User: The surface in question is a patch of helices and an adjoining loop on uL22, a protein of the bacterial large ribosomal subunit. A nanobody covers it.

Target sequence: MPYPSTHRFARIAPRKARLVADMIRGLPVDEAMTALQFSPKRAAWYYKAVLKTAIANAEEADADLSRLFVQESRADEGPTMKRFQPKDRGRAHPIMKRSSHLHIVLDERN

Starting nanobody: QVQLQESGGGLVQPGGSLRLSCAASGTTISLYVFGWYRQAPGKERELVASIWPTGVTIYAESVEGRFTISRDNVKNTLYLQMNSLKPEDTAMYYCRDYRHLSWGQGTQVTVSS

Folding the sequences together gives this model.
Amino acid sequence: MPYPSTHRFARIAPRKARLVADMIRGLPVDEAMTALQFSPKRAAWYYKAVLKTAIANAEEADADLSRLFVQESRADEGPTMKRFQPKDRGRAHPIMKRSSHLHIVLDERN
Amino acid sequence: QVQLQESGGGLVQPGGSLRLSCAASGTTISLYVFGWYRQAPGKERELVASIWPTGVTIYAESVEGRFTISRDNVKNTLYLQMNSLKPEDTAMYYCRDYRHLSWGQGTQVTVSS
């Protein structure tokens, strides 16, 4: 039984989020949580929250938590906001605010 | 038959501490995920903390830094050390083996000034 969780509109660039997503893919849940807890990356905070929600979904379904692993971990590109910040001499420079949709799917390992 | 017996609850002032115990029989605390749940009057039961066979611990955000889940595998007993208690921590506390569908009587924790 897969147990998905999604955090939409996370304020982090997809490329940066995917580095953290790759770190936890395929790990048992307890190893994935440890990796996220000790990671200094900002994306790790987001994935820790997504992982906790997926665990809660599995708990509610009475899954065998000791057999759970991260079957899927990915970041999809979200909206990008283009802003221009005023500068001296009347020129503006662009500011790009990227976002991501963060996904985890847990499953029970045979 | 698996049995879980909670104890250690009581009345305590805000800022106080309590240590809850859960004696387990018919199961092995080191082999399965175990956790503490709480239910305040008029609210749904919520997970407080869990401990995994490898020793990894996971806490609800509302208690992180104040509560510590632990176990004694020789005594087959699960613990919850609760520090810096707040009135919102008032609830009936239950321990759970992930394989159990039933809940014991629990142990009452009351934090009031």

What does that patch offer a binder?

Expert: It mixes acidic and greasy side chains. The target's helices present D30, E31 and E59 alongside V29, M33 and I55, and its loop runs from D62 through L65 to R67. Numbering is sequential along each chain, with no antibody scheme. Every structure and binding effect here is a prediction, and nothing has been measured. Each candidate is compared with the incumbent, the best design so far.

User: In the binder's CDR3, R96 forms a salt bridge with target D62. What does R96D do?

Expert: It is expected to hurt, and the candidate cannot be placed on the target with confidence. Aspartate brings a negative charge to a spot facing an acid, so attraction probably turns into repulsion.

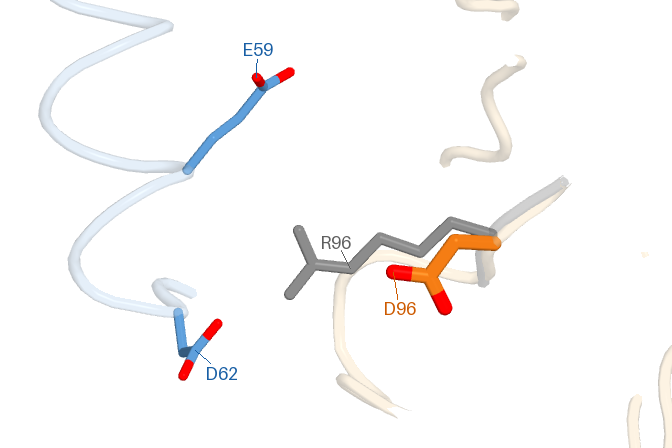
R96D, laid onto the earlier design's pose near target E59 and D62, with the old side chain gray, the new one orange and target residues blue. The close-ups each come from a single predicted structure, whose polar contacts are dashed; the text goes by what most predictions agree on, which may be fewer bonds.

User: And R96P, replacing the same partner of target D62?

Expert: Predicted affinity decreases, and no reliable pose emerges. Proline cannot form the salt bridge, and its ring may also strain the backbone at the base of CDR3.

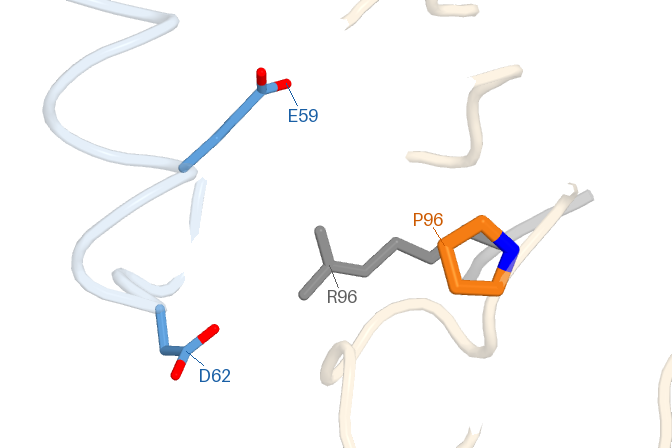
R96P beside target E59 and D62.

User: Binder W52, in CDR2, rests against target V29, D30, I55 and L65. How does W52T fare?

Expert: The modelled interaction gets weaker, and the binding geometry becomes uncertain. Tryptophan's broad ring spans nonpolar residues from both the helices and the loop. Threonine is probably too small to cover them.

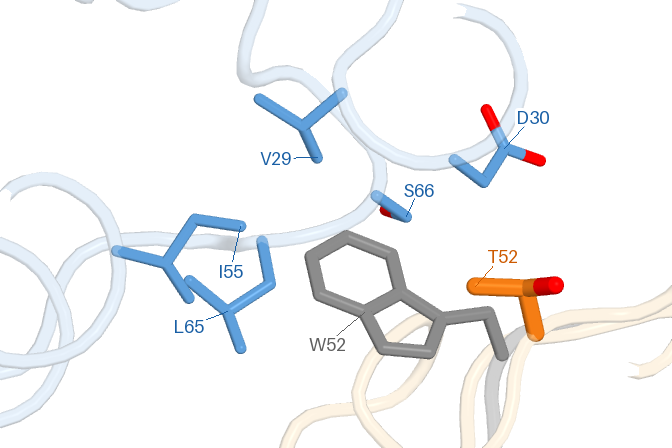
W52T with target V29, D30, I55, L65 and S66.

User: Lysine is longer, and that ring's neighbors include the acidic target D30. What about W52K?

Expert: This is computed to be unfavorable, again without a trustworthy pose. A charge might suit D30, but a thin, flexible chain is likely a poor substitute for a flat ring among hydrophobic neighbors.

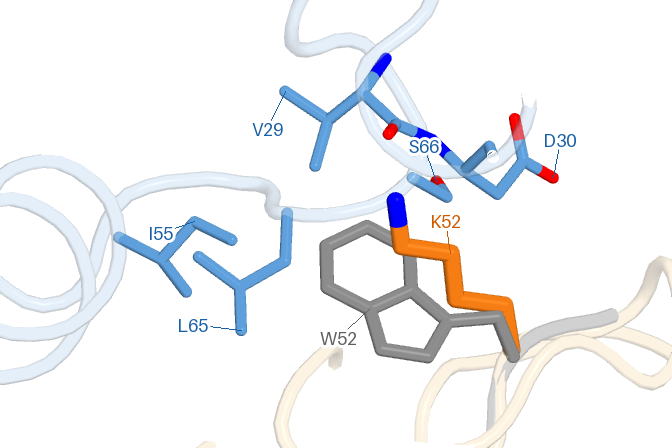
W52K, laid onto the earlier design's pose near target V29, D30, I55 and L65.

User: Binder R99, in CDR3, only grazes target D64. What happens with R99F?

Expert: The candidate is inferior by the score, and its placement is unresolved. Even a loosely held arginine can be attracted to a nearby acid, something phenylalanine cannot offer.

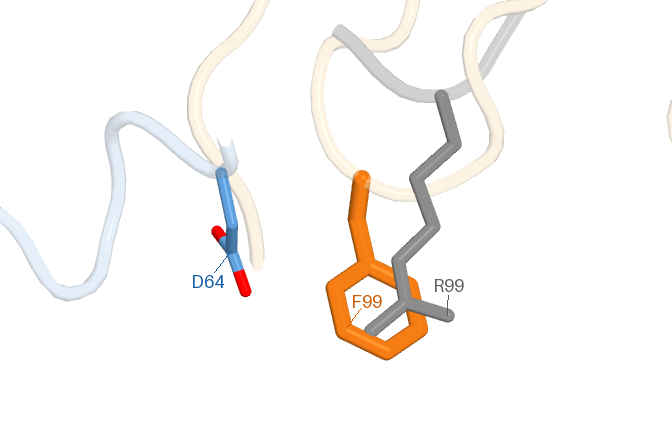
R99F beside target D64.

User: R96N puts a neutral polar group where the binder pairs with target D62. How does that compare?

Expert: The modelled interaction weakens, with no dependable pose. Asparagine can form hydrogen bonds but lacks arginine's reach and charge, which suggests that polarity alone is not enough here.

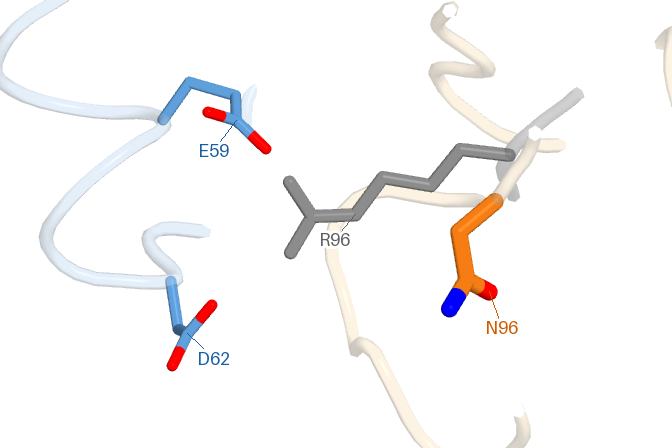
R96N near target E59 and D62.

User: Binder T57, in CDR2, has only a marginal contact with target Q37. What is the effect of T57Y?

Expert: Predicted affinity drops, and the prediction settles on no clear arrangement. So faint an original contact does not explain the loss.

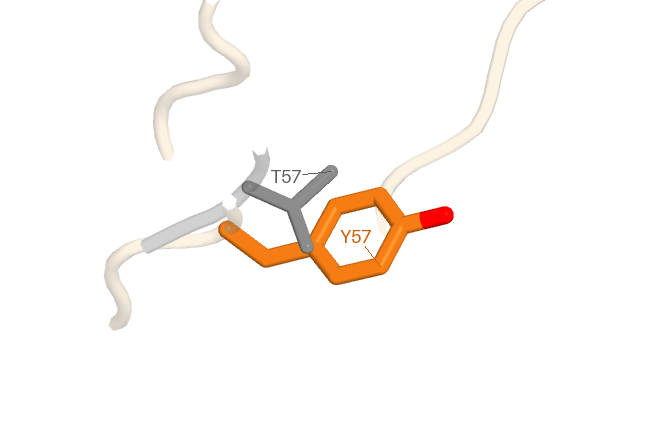
T57Y, with no target residue close enough to be drawn.

User: Binder Y98, in CDR3, skims the target loop at A63, D64, L65 and S66. What does Y98F give?

Expert: It is expected to help, and this candidate becomes the incumbent. F98 packs against target E59 and L65. The edit removes only a hydroxyl, which plausibly lets the ring settle against the leucine and the glutamate's carbon chain without burying a polar group.

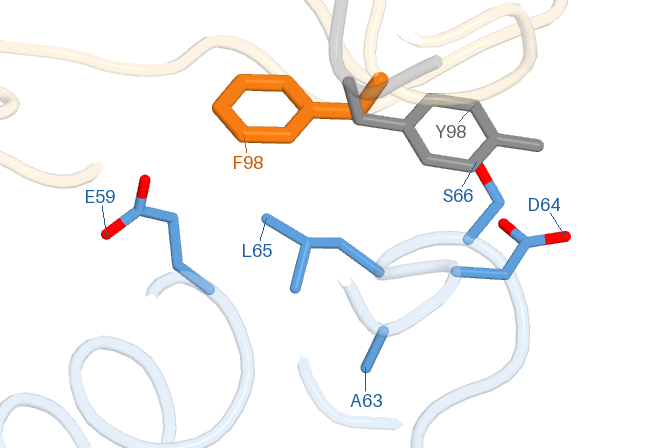
Y98F with target E59, A63, D64, L65 and S66.

User: With F98 in place, consider V33T/Y59N. Binder V33, in CDR1, packs against target L65 and S66 and has a backbone hydrogen bond to S66. Binder Y59, in CDR2, now just brushes target K52.

Expert: Predicted affinity decreases sharply, and the pair yields no convincing pose. Threonine is about valine's size but puts a hydroxyl by a greasy contact, while asparagine gives up an aromatic ring. Either or both could be responsible.

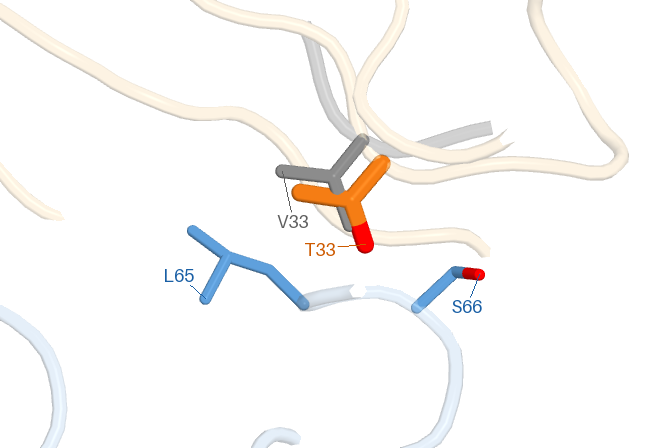
V33T beside target L65 and S66.

User: Binder W52 still lies against target V29, D30, I55 and L65. How does another aromatic do, as in W52Y?

Expert: It is far inferior by the score, and the pose is uncertain. With threonine and lysine also faring worse, the inference is that this site needs the particular size and shape of tryptophan's double ring.

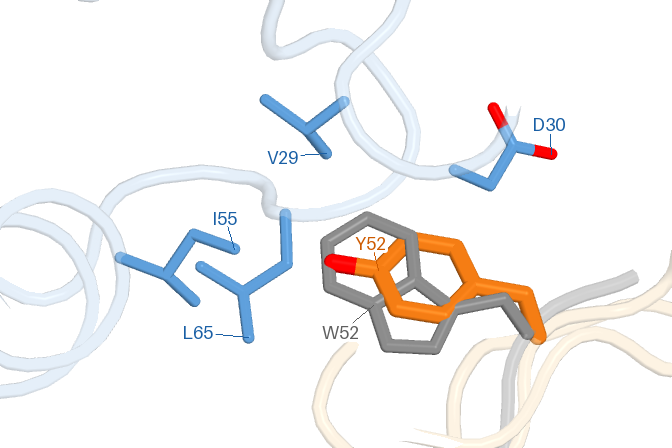
W52Y with target V29, D30, I55 and L65.

User: In the incumbent, binder R99 makes a salt bridge with target D64. What about R99K?

Expert: That is computed to be unfavorable. K99 keeps the salt bridge, but the backbone hydrogen bond between binder V33 and target S66 disappears. Charge alone seems insufficient, and arginine's broad tip may support the neighboring contacts in a way that neither lysine nor phenylalanine does.

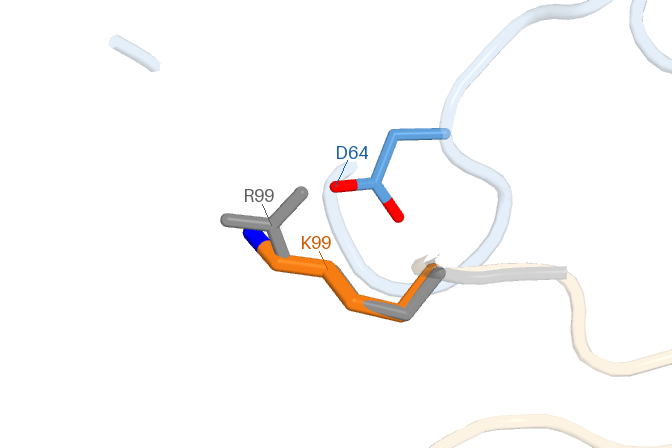
R99K beside target D64.

User: Binder R96 now has salt bridges to both E59 and D62 on the target. What does R96G do?

Expert: The modelled interaction gets much weaker, and no pose is credible. Glycine removes the side chain and may loosen the backbone. Like aspartate, proline and asparagine, it leaves those acids without arginine's positive charge, the simplest explanation for all of these losses.

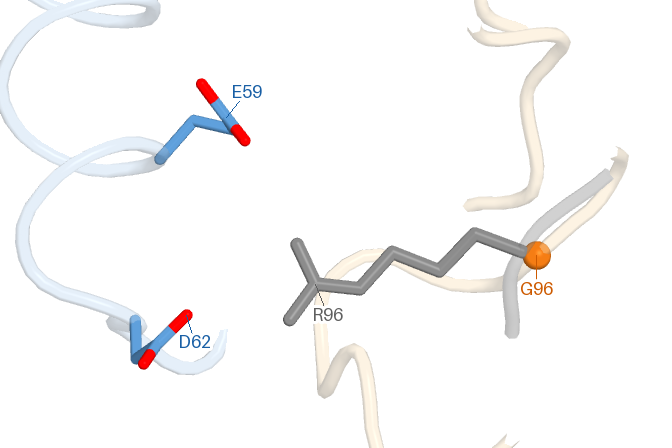
R96G, laid onto the earlier design's pose near target E59 and D62.

User: Binder Y32, in CDR1, lightly touches target S66, as binder Y59 does target K52. How does Y32E/Y59W fare?

Expert: The pair is expected to hurt, and it leaves the binder's position in doubt. Glutamate adds negative charge near an already acidic loop, and tryptophan adds bulk, but their effects cannot be separated.

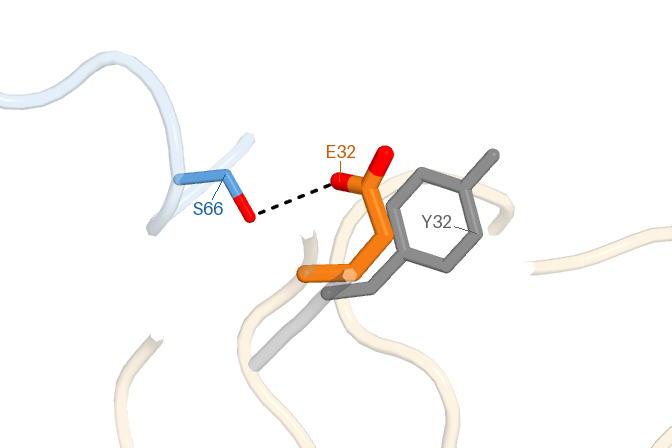
Y32E beside target S66.

User: Binder P53, in CDR2, sits at the fringe of target D30. What happens with P53R?

Expert: Predicted affinity increases greatly, and R53 joins F98 in the new incumbent. The arginine makes only glancing contact with target D30 and E31, so direct contacts do not account for so large a gain. Attraction to those acids may contribute, as may freeing the backbone from proline's ring.

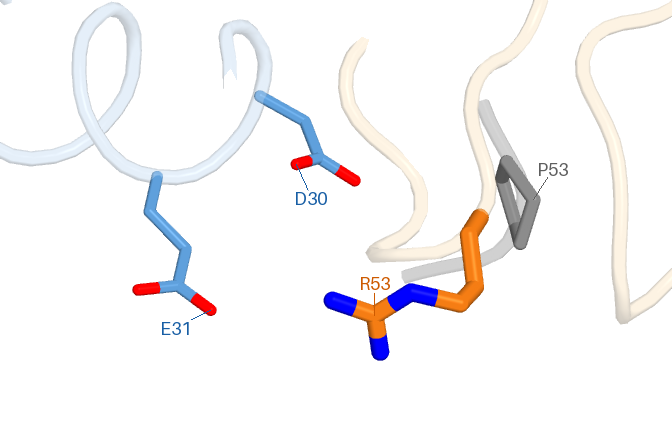
P53R near target D30 and E31.

User: Binder F98 packs against target E59 and L65. What comes of a larger ring, F98W?

Expert: It is inferior by the score. W98 packs against the same residues, so the contacts give no clear reason. Since phenylalanine also beats tyrosine, a compact ring with no polar atoms may fit best.

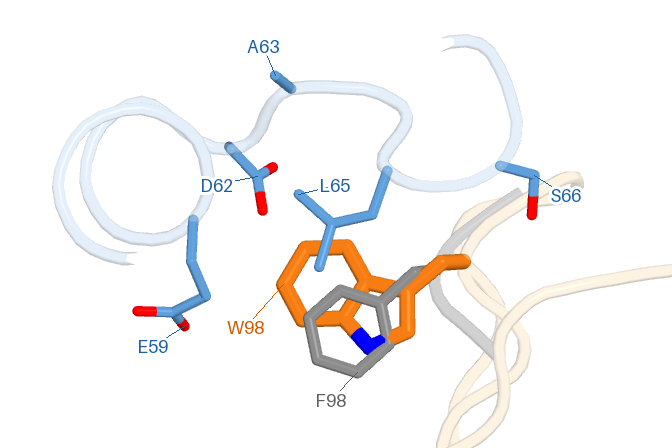
F98W with target E59, D62, A63, L65 and S66.

User: F98R/L101Y changes that same partner of target E59 and L65, along with binder L101, which in CDR3 skirts target D62 and A63. What is the outcome?

Expert: The combination is computed to be strongly unfavorable, with no well-defined pose. Arginine may suit the surrounding acids but not the packing against L65, and tyrosine may crowd the loop. Neither edit is tested alone, so the cause stays open.

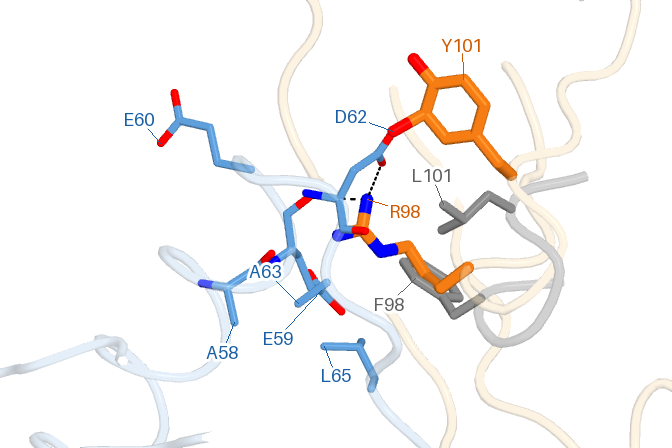
F98R/L101Y with target E59, D62, A63 and L65.

User: Binder I58, in CDR2, is now in faint contact with target M33 and I55, and binder L101 still skirts target D62 and A63. What about I58L/L101N?

Expert: The modelled interaction gets stronger, and both edits are carried forward. L58 packs against target I55, while N101 only grazes target D62. Elsewhere, binder R53 gains a backbone hydrogen bond to target D30, and binder F98 stops packing against target E59. Leucine's branching may fit I55 better, and asparagine may suit an acidic rim, but neither edit can be credited alone.

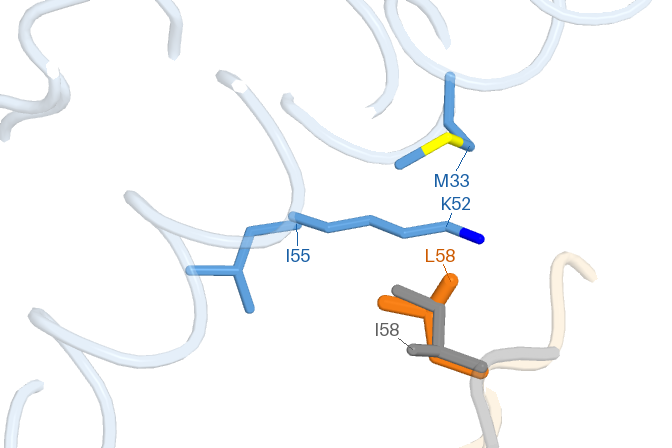
I58L with target M33, K52 and I55.

User: Which design comes out best overall?

Expert: The one carrying P53R/I58L/Y98F/L101N. It is far superior to the start by the score, and its interface is predicted with confidence.

Final nanobody: QVQLQESGGGLVQPGGSLRLSCAASGTTISLYVFGWYRQAPGKERELVASIWRTGVTLYAESVEGRFTISRDNVKNTLYLQMNSLKPEDTAMYYCRDFRHNSWGQGTQVTVSS

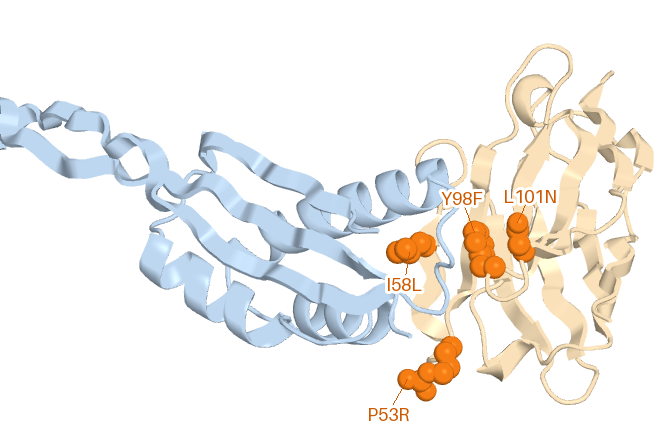
The whole final complex, with the target pale blue, the binder pale orange and side chains that differ from the start as orange spheres.

User: So what does this target want from a binder?

Expert: The predictions favor a hydrophobic center bordered by arginines. At the center, binder W52 spans target V29, D30, I55 and L65. Binder V33 and F98 also meet target L65, and binder L58 meets target I55. The preference is for tryptophan at binder position 52 and phenylalanine at 98, with aliphatic side chains at 33 and 58, though those two are only varied in paired edits.

Around that center, the final model has salt bridges from binder R53 to target E31, binder R96 to target D62, and binder R99 to target D64, although R99 also lies near the like-charged target R67. Hydrogen bonds link binder R53 and T54 to target D30, binder V33 to target S66, and the binder's framework Y37 to target E59.

The predictions argue against replacing the binder's W52, R96 or R99, even with close relatives such as tyrosine at 52 or lysine at 99, and against a larger or more polar ring at 98. They also discourage treating lightly contacting positions as free space for bulky aromatics, as T57Y and R99F illustrate.